A methionine stands out on the target's long helix, where a run of hydrophobic side chains gives way to threonines and asparagines. The target is a membrane-anchored ribosome-binding protein of the ElaB/YqjD/DUF883 family from Alcaligenaceae, and the binder is a 93-residue minibinder with two helices. All structures and effects on binding are computed, and none has been checked by experiment.

Target sequence: MADEHLSDAFIRSLYARVVQMEKDTTSNAEATARNTASIEAIRQNTQDIVDTFQALSGGFKVLQGLGRVAKPLAYVVGLGTAIITAYSAWRGIK

Starting design, the first running best: SHEVIEALVTAIGSTAGSMYNQMAAANRELLEELREARRELREFMRENGGGGEARQSLFRRLVRLIDKTERADRALTTAMERTLEALAELAAR

Predicted starting complex, target first:
Amino acid sequence: MADEHLSDAFIRSLYARVVQMEKDTTSNAEATARNTASIEAIRQNTQDIVDTFQALSGGFKVLQGLGRVAKPLAYVVGLGTAIITAYSAWRGIK
Amino acid sequence: SHEVIEALVTAIGSTAGSMYNQMAAANRELLEELREARRELREFMRENGGGGEARQSLFRRLVRLIDKTERADRALTTAMERTLEALAELAAR
């Protein structure tokens, strides 16, 4: 009698752990997909900065170059900061 | 200048690498928990004369989750390698 109840409690506890781990697996996959997309966006914006700088070397105009570089650079910094901040805040929640 | 661009690309690569490492660490912690749960269930089933369908179904569910999590770990490693290679190539331009 008591052994059957303990066995049932063990299996119910293990099942609850599995359900939670399934939720965690899905959450990690979704976060990984978002973070990977953000990293790729940062890489693409960095490519644009390099391409713009190389074009400027060939026929440079300071104000035009500044405008084209400033936006991608701001996006890279802002996105990187937001990702780090969100991750840090999530890790700090207990 | 080339020095500024190289510094920017290097900083981005370091940040990307750190983010991939953190995601991998979280995934590996989950994988360890899943493997422990599988081990505990296997031992429980051995000590209690094997398992009925419910226990075997739970065991198969754990096996599937472990496989999914192992695939995610390999995908993270591949994504990191591709990203760092692309950034290194960009720094060389």

## Candidate 1

The binder takes I to N at position 12 and L to W at position 34. I12 rests on target I42 and T46, and L34 on target M21. The pair is computed to be unfavorable and is dropped. No reliable pose emerges, but asparagine may be too polar for its site, or tryptophan too bulky.

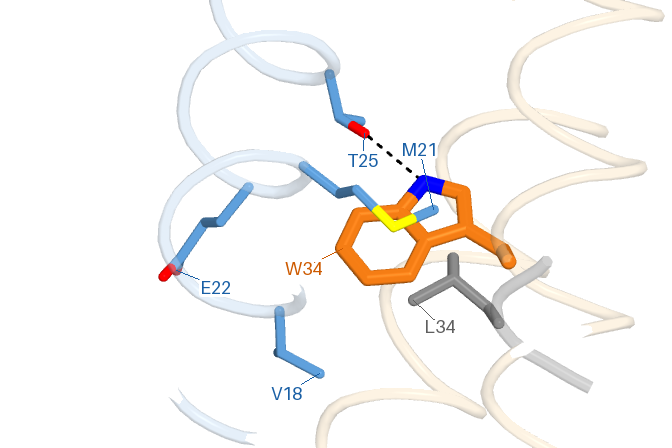
L to W at position 34, with the old side chain in gray, the new in orange, and target V18, M21, E22 and T25 in blue. These views use one predicted model apiece and draw its polar contacts as dashes; only those that persist from model to model count as bonds in the text.

## Candidate 2

The edits are A to S at position 26, L to F at 58 and L to K at 65. A26 grazes target N28, L58 lies against target L14, Y15 and V18, and L65 meets target E22. This is a far poorer predicted binder than the start. Its placement is uncertain, though disrupted packing at either leucine is a plausible cause.

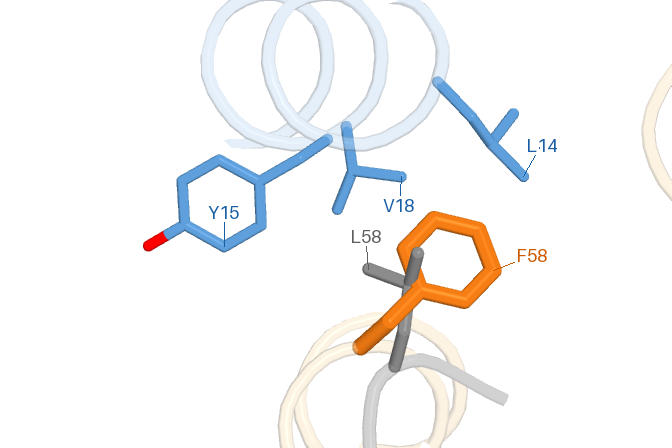
L to F at position 58, overlaid on the earlier pose, beside target L14, Y15 and V18.

## Candidate 3

A to L at position 16 accompanies M to V at 19 and L to A at 62. A16 brushes target I39, M19 covers target N35 and I39, and L62 contacts target V18. The set is predicted to diminish binding, so the start remains the running best. The model gives no dependable contacts; the shorter side chains may leave gaps, or L16 may crowd the interface.

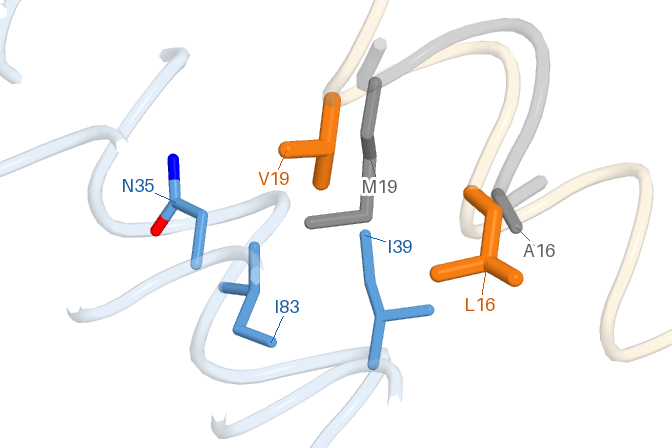
M to V at position 19 and A to L at 16, overlaid on the earlier pose, near target N35 and I39.

## Candidate 4

This candidate combines M to I at position 19, M to Q at 23 and R to Q at 93. M19 touches target N35 and I39, and M23 target T32 and N35, while R93 forms a salt bridge with target D51 and a hydrogen bond to Q54. The edits are predicted to boost binding greatly, and all three enter the running best.

I19 keeps the same partners, and Q93 settles against target F53. Q23 hydrogen-bonds to target N28, T32 and N35, and binder N27 gains a bond to N28. An amide, which both donates and accepts hydrogen bonds, probably suits this polar stretch better than methionine, although no edit is tested alone.

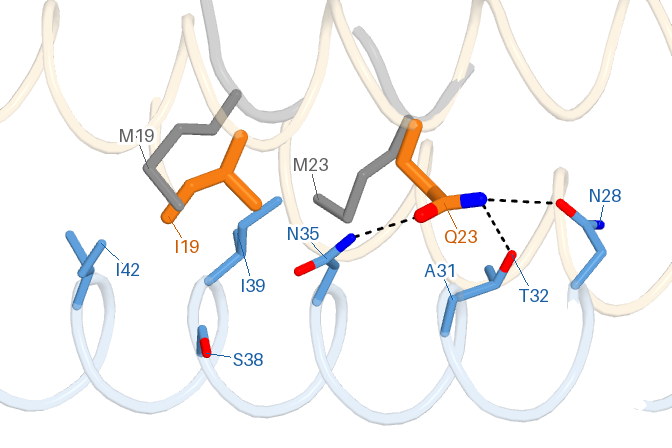
M to Q at position 23 and M to I at 19, with the old binder overlaid on the new pose, near target N28, T32, N35 and I39.

## Candidate 5

L to Q at position 30 is paired with S to E at 57. L30 lies along target D24, T25 and N28, whereas S57 has no consistent partner. Predicted binding is essentially unchanged, and neither edit is kept. Q30 stays against D24 and hydrogen-bonds to T25, perhaps an even exchange for lost packing.

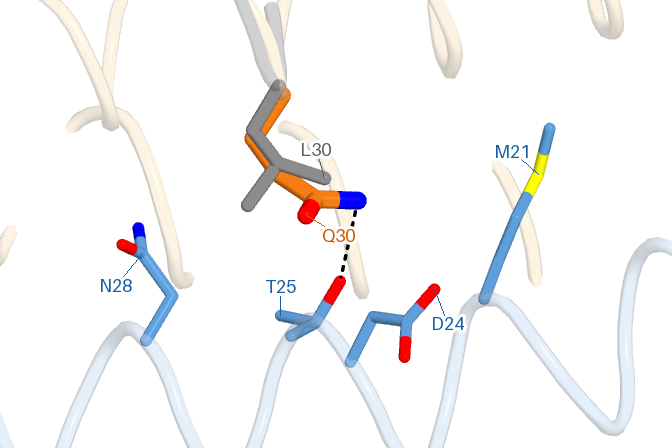
L to Q at position 30 among target M21, D24, T25 and N28.

## Candidate 6

Next come A to V at position 37 and R to F at 61. A37 touches target M21, and R61 leans on target V18 while forming a salt bridge with E22. The pair is computed to be neutral and is not retained. V37 additionally reaches target L14, and F61 covers V18 and E22, so nonpolar contact may offset the missing salt bridge.

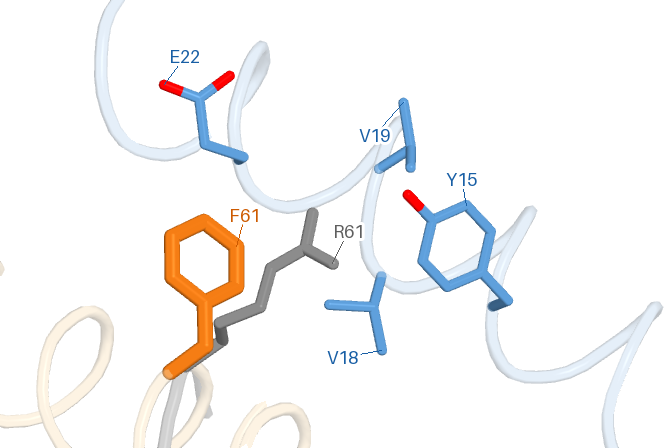
R to F at position 61 beside target Y15, V18, V19 and E22.

## Candidate 7

The edits are R to N at position 61 and R to E at 82. R61 engages target V18 and E22, while R82 pairs with target E40 and lies against the like-charged R43. The result is a much poorer predicted binder, with no trustworthy pose, and is discarded. Losing both salt bridges is a likely cause, and E82 could also repel E40.

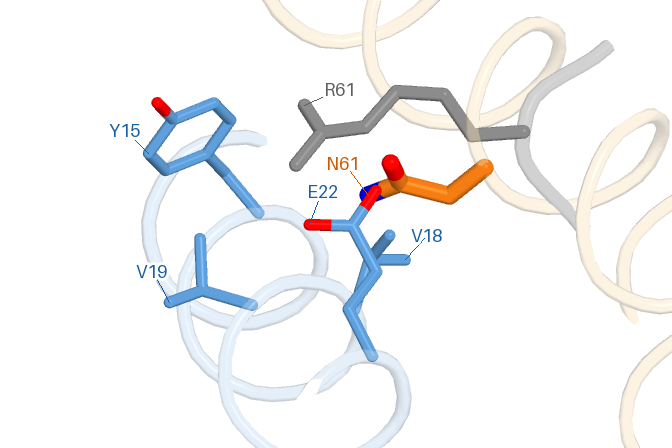
R to N at position 61, overlaid on the earlier pose, near target V18 and E22.

## Candidate 8

L to Q at position 30 returns with A to I at 37 and L to N at 76. On the target, L30 contacts D24, T25 and N28, A37 contacts M21, and L76 contacts T36. The combination is computed to be strongly unfavorable and is set aside.

Q30 hydrogen-bonds to N28 and the D24 backbone, I37 meets target R17 instead of M21, and N76 makes only glancing contact. Since Q30 is tolerated in candidate 5, suspicion falls on the bulk of I37 or lost packing at 76.

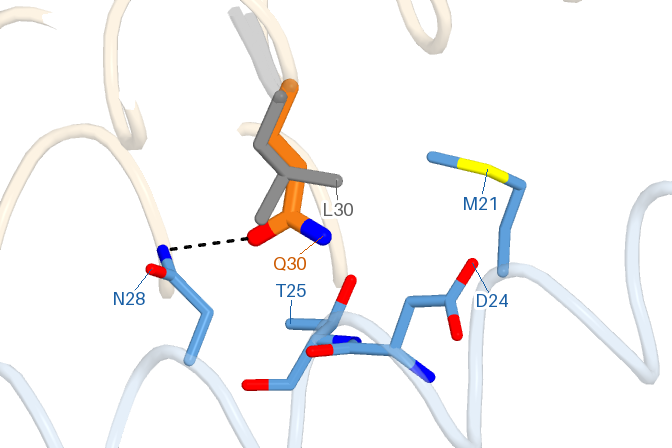
L to Q at position 30 facing target M21, D24, T25 and N28.

## Candidate 9

E to M at position 40 joins R to D at 61 and L to Q at 87. E40 and R61 form salt bridges with target R17 and E22, respectively, and L87 skims target T46. Together the edits are predicted to diminish binding sharply, and none is kept. The pose is unresolved, but both charge pairs are removed, and D61 would probably repel E22.

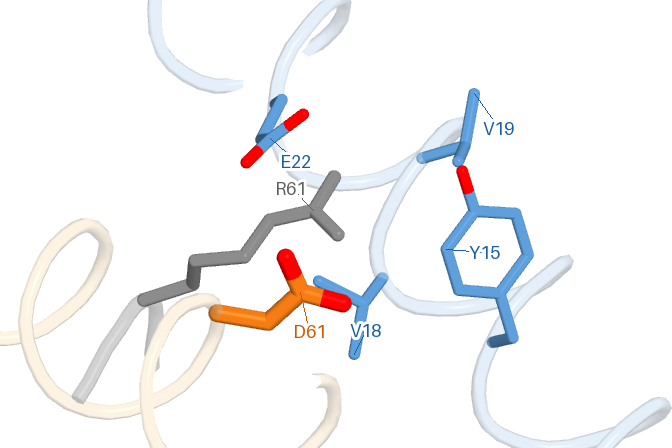
R to D at position 61, overlaid on the earlier pose, near target V18 and E22.

## Candidate 10

The binder takes K to L at position 68, L to Q at 87 and Q to Y at 93. K68 rests on target T25, L87 grazes target T46, and Q93 meets target F53. This is a comparable predicted binder, and the running best stands. L68 adds target A29 and Y93 hydrogen-bonds to target Q54, without evident benefit. Q87 remains peripheral, suggesting that candidate 9 suffers from its other edits.

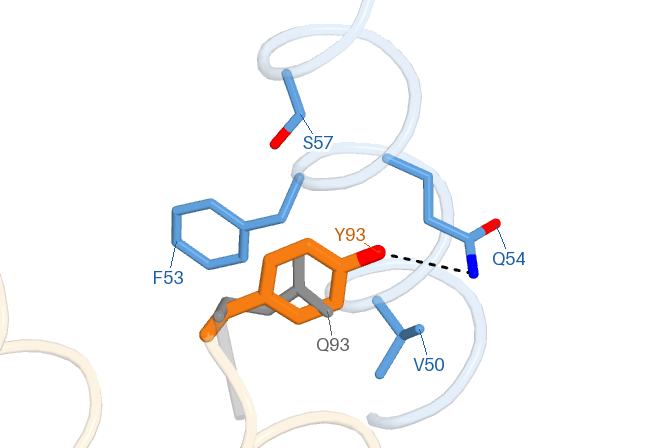
Q to Y at position 93 near target V50, F53 and Q54.

## Candidate 11

N to R at position 27 comes with L to V at 34. N27 hydrogen-bonds to target N28 and T32, and L34 sits against target M21. Computed to be highly unfavorable, the pair is dropped. No reliable complex is modeled; arginine may be too long to preserve the bonds, or valine too short to reach M21.

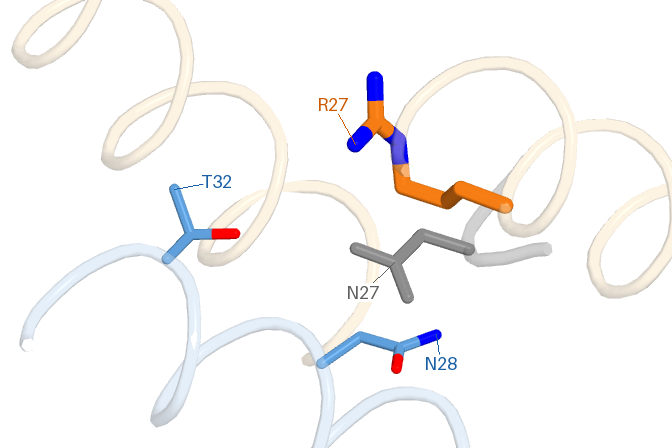
N to R at position 27 beside target N28 and T32.

## Candidate 12

The edits are I to L at position 12 and L to F at 76. In the running best, I12 only brushes target I42, T46 and I49, and L76 contacts target T36. Predicted binding holds about level, so neither is adopted. L12 packs against I42 and T46, and F76 spans target T32, N35 and T36, but packing lost at binder Q23 and R82 may cancel these gains.

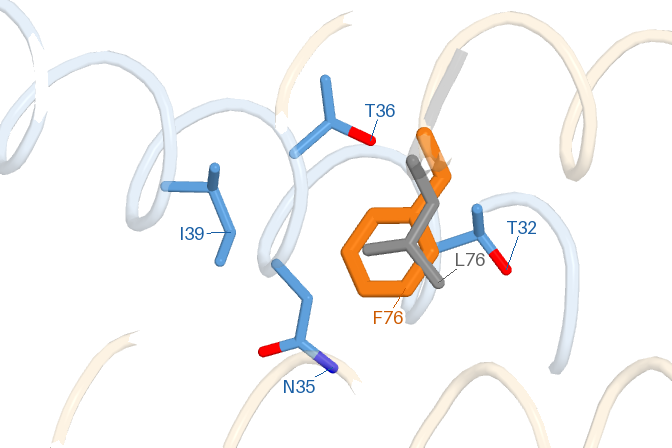
L to F at position 76 near target T32, N35, T36 and I39.

## Candidate 13

This candidate carries Q to F at position 23, L to V at 58 and R to Q at 82. Q23 bonds to target N28, T32 and N35, L58 covers target L14, Y15 and V18, and R82 pairs with target E40. It is a far poorer predicted binder and goes no further. F23 touches target A31, N35 and Y87 without hydrogen bonds, V58 misses V18, and Q82 lacks the salt bridge. Any of these losses could contribute.

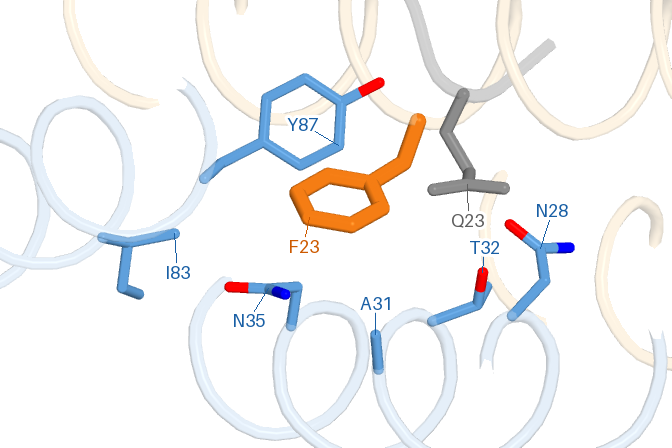
Q to F at position 23 among target N28, A31, T32, N35 and Y87.

## Candidate 14

I to M at position 5 accompanies T to W at 83. I5 lies on target F53, while T83 hydrogen-bonds to the backbone of target I39 and touches R43. The pair is predicted to diminish binding greatly and is rejected. M5 adds target V50, W83 meets target I42 and R43 without the backbone bond, and the pose shifts. The large indole ring may push the helices out of register.

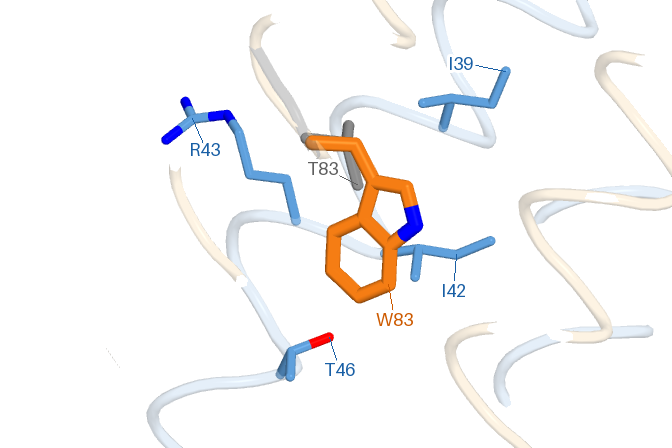
T to W at position 83, with the old binder overlaid on the new pose, near target I39, I42, R43 and T46.

## Candidate 15

Q to S at position 23 is combined with T to H at 69. Q23 bonds to target N28, T32 and N35, and T69 skims target T25 and N28. The edits are computed to be strongly unfavorable and are not kept. S23 bonds only to N35, H69 hardly reaches the target, and binder L65, K68 and L76 lose contacts. Serine seems too short to span the polar stretch.

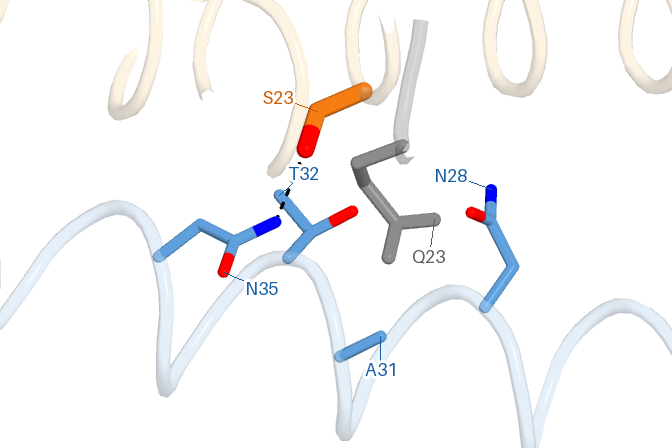
Q to S at position 23 facing target N28, A31, T32 and N35.

## Candidate 16

The edits are R to A at position 55 and K to M at 68. R55 rests on target I11, and K68 on target T25. This is a better predicted binder, and it becomes the running best. A55 only grazes I11 and M68 keeps the same partner, so the contacts do not explain the gain. Removing charges that lack salt bridges may lower the cost of shedding water.

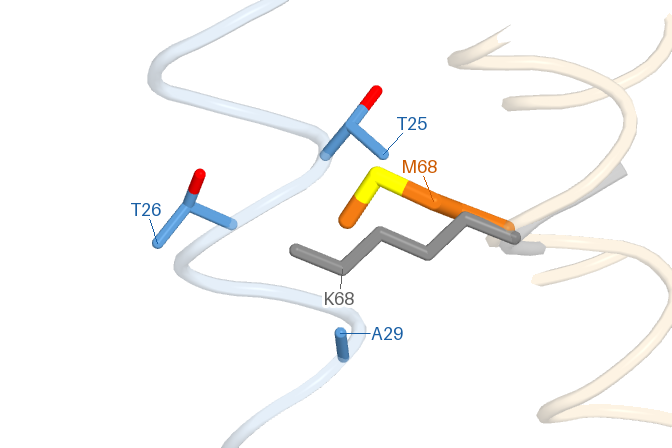
K to M at position 68 near target T25, T26 and A29.

## The overall best design

Candidate 16 is the best overall and a far better predicted binder than the start. It carries I19, Q23 and Q93 from candidate 4, together with A55 and M68.

Final sequence: SHEVIEALVTAIGSTAGSIYNQQAAANRELLEELREARRELREFMRENGGGGEAAQSLFRRLVRLIDMTERADRALTTAMERTLEALAELAAQ

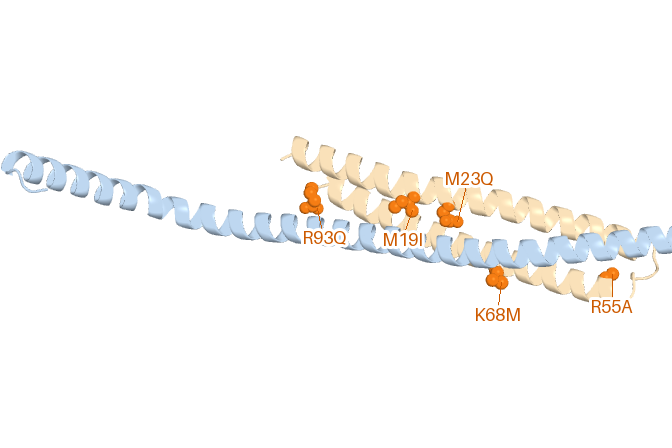
The final complex, with the target in pale blue, the binder in pale orange and side chains that differ from the start as orange spheres.

The predictions favor a binder that follows the changing chemistry of the target helix, although grouped edits leave individual contributions uncertain. At one end, hydrophobic binder residues L34, L41, F44, L58, L62 and L65 cover the target from F10 to M21. At the other, binder I5 and L90 meet target F53. Between them, the models favor amides at binder positions 23 and 27 to hydrogen-bond with target N28, T32 and N35, flanked by nonpolar side chains at 19, 68 and 76.

The predictions also favor keeping a small hydrogen-bonding residue at binder position 83, glutamate at 40 opposite target R17, and arginine at 82, while position 61 accepts arginine or phenylalanine. They argue against serine or phenylalanine at 23, arginine at 27, tryptophan at 83, short polar or acidic residues at 61, and resizing the leucines at 34, 58 and 62.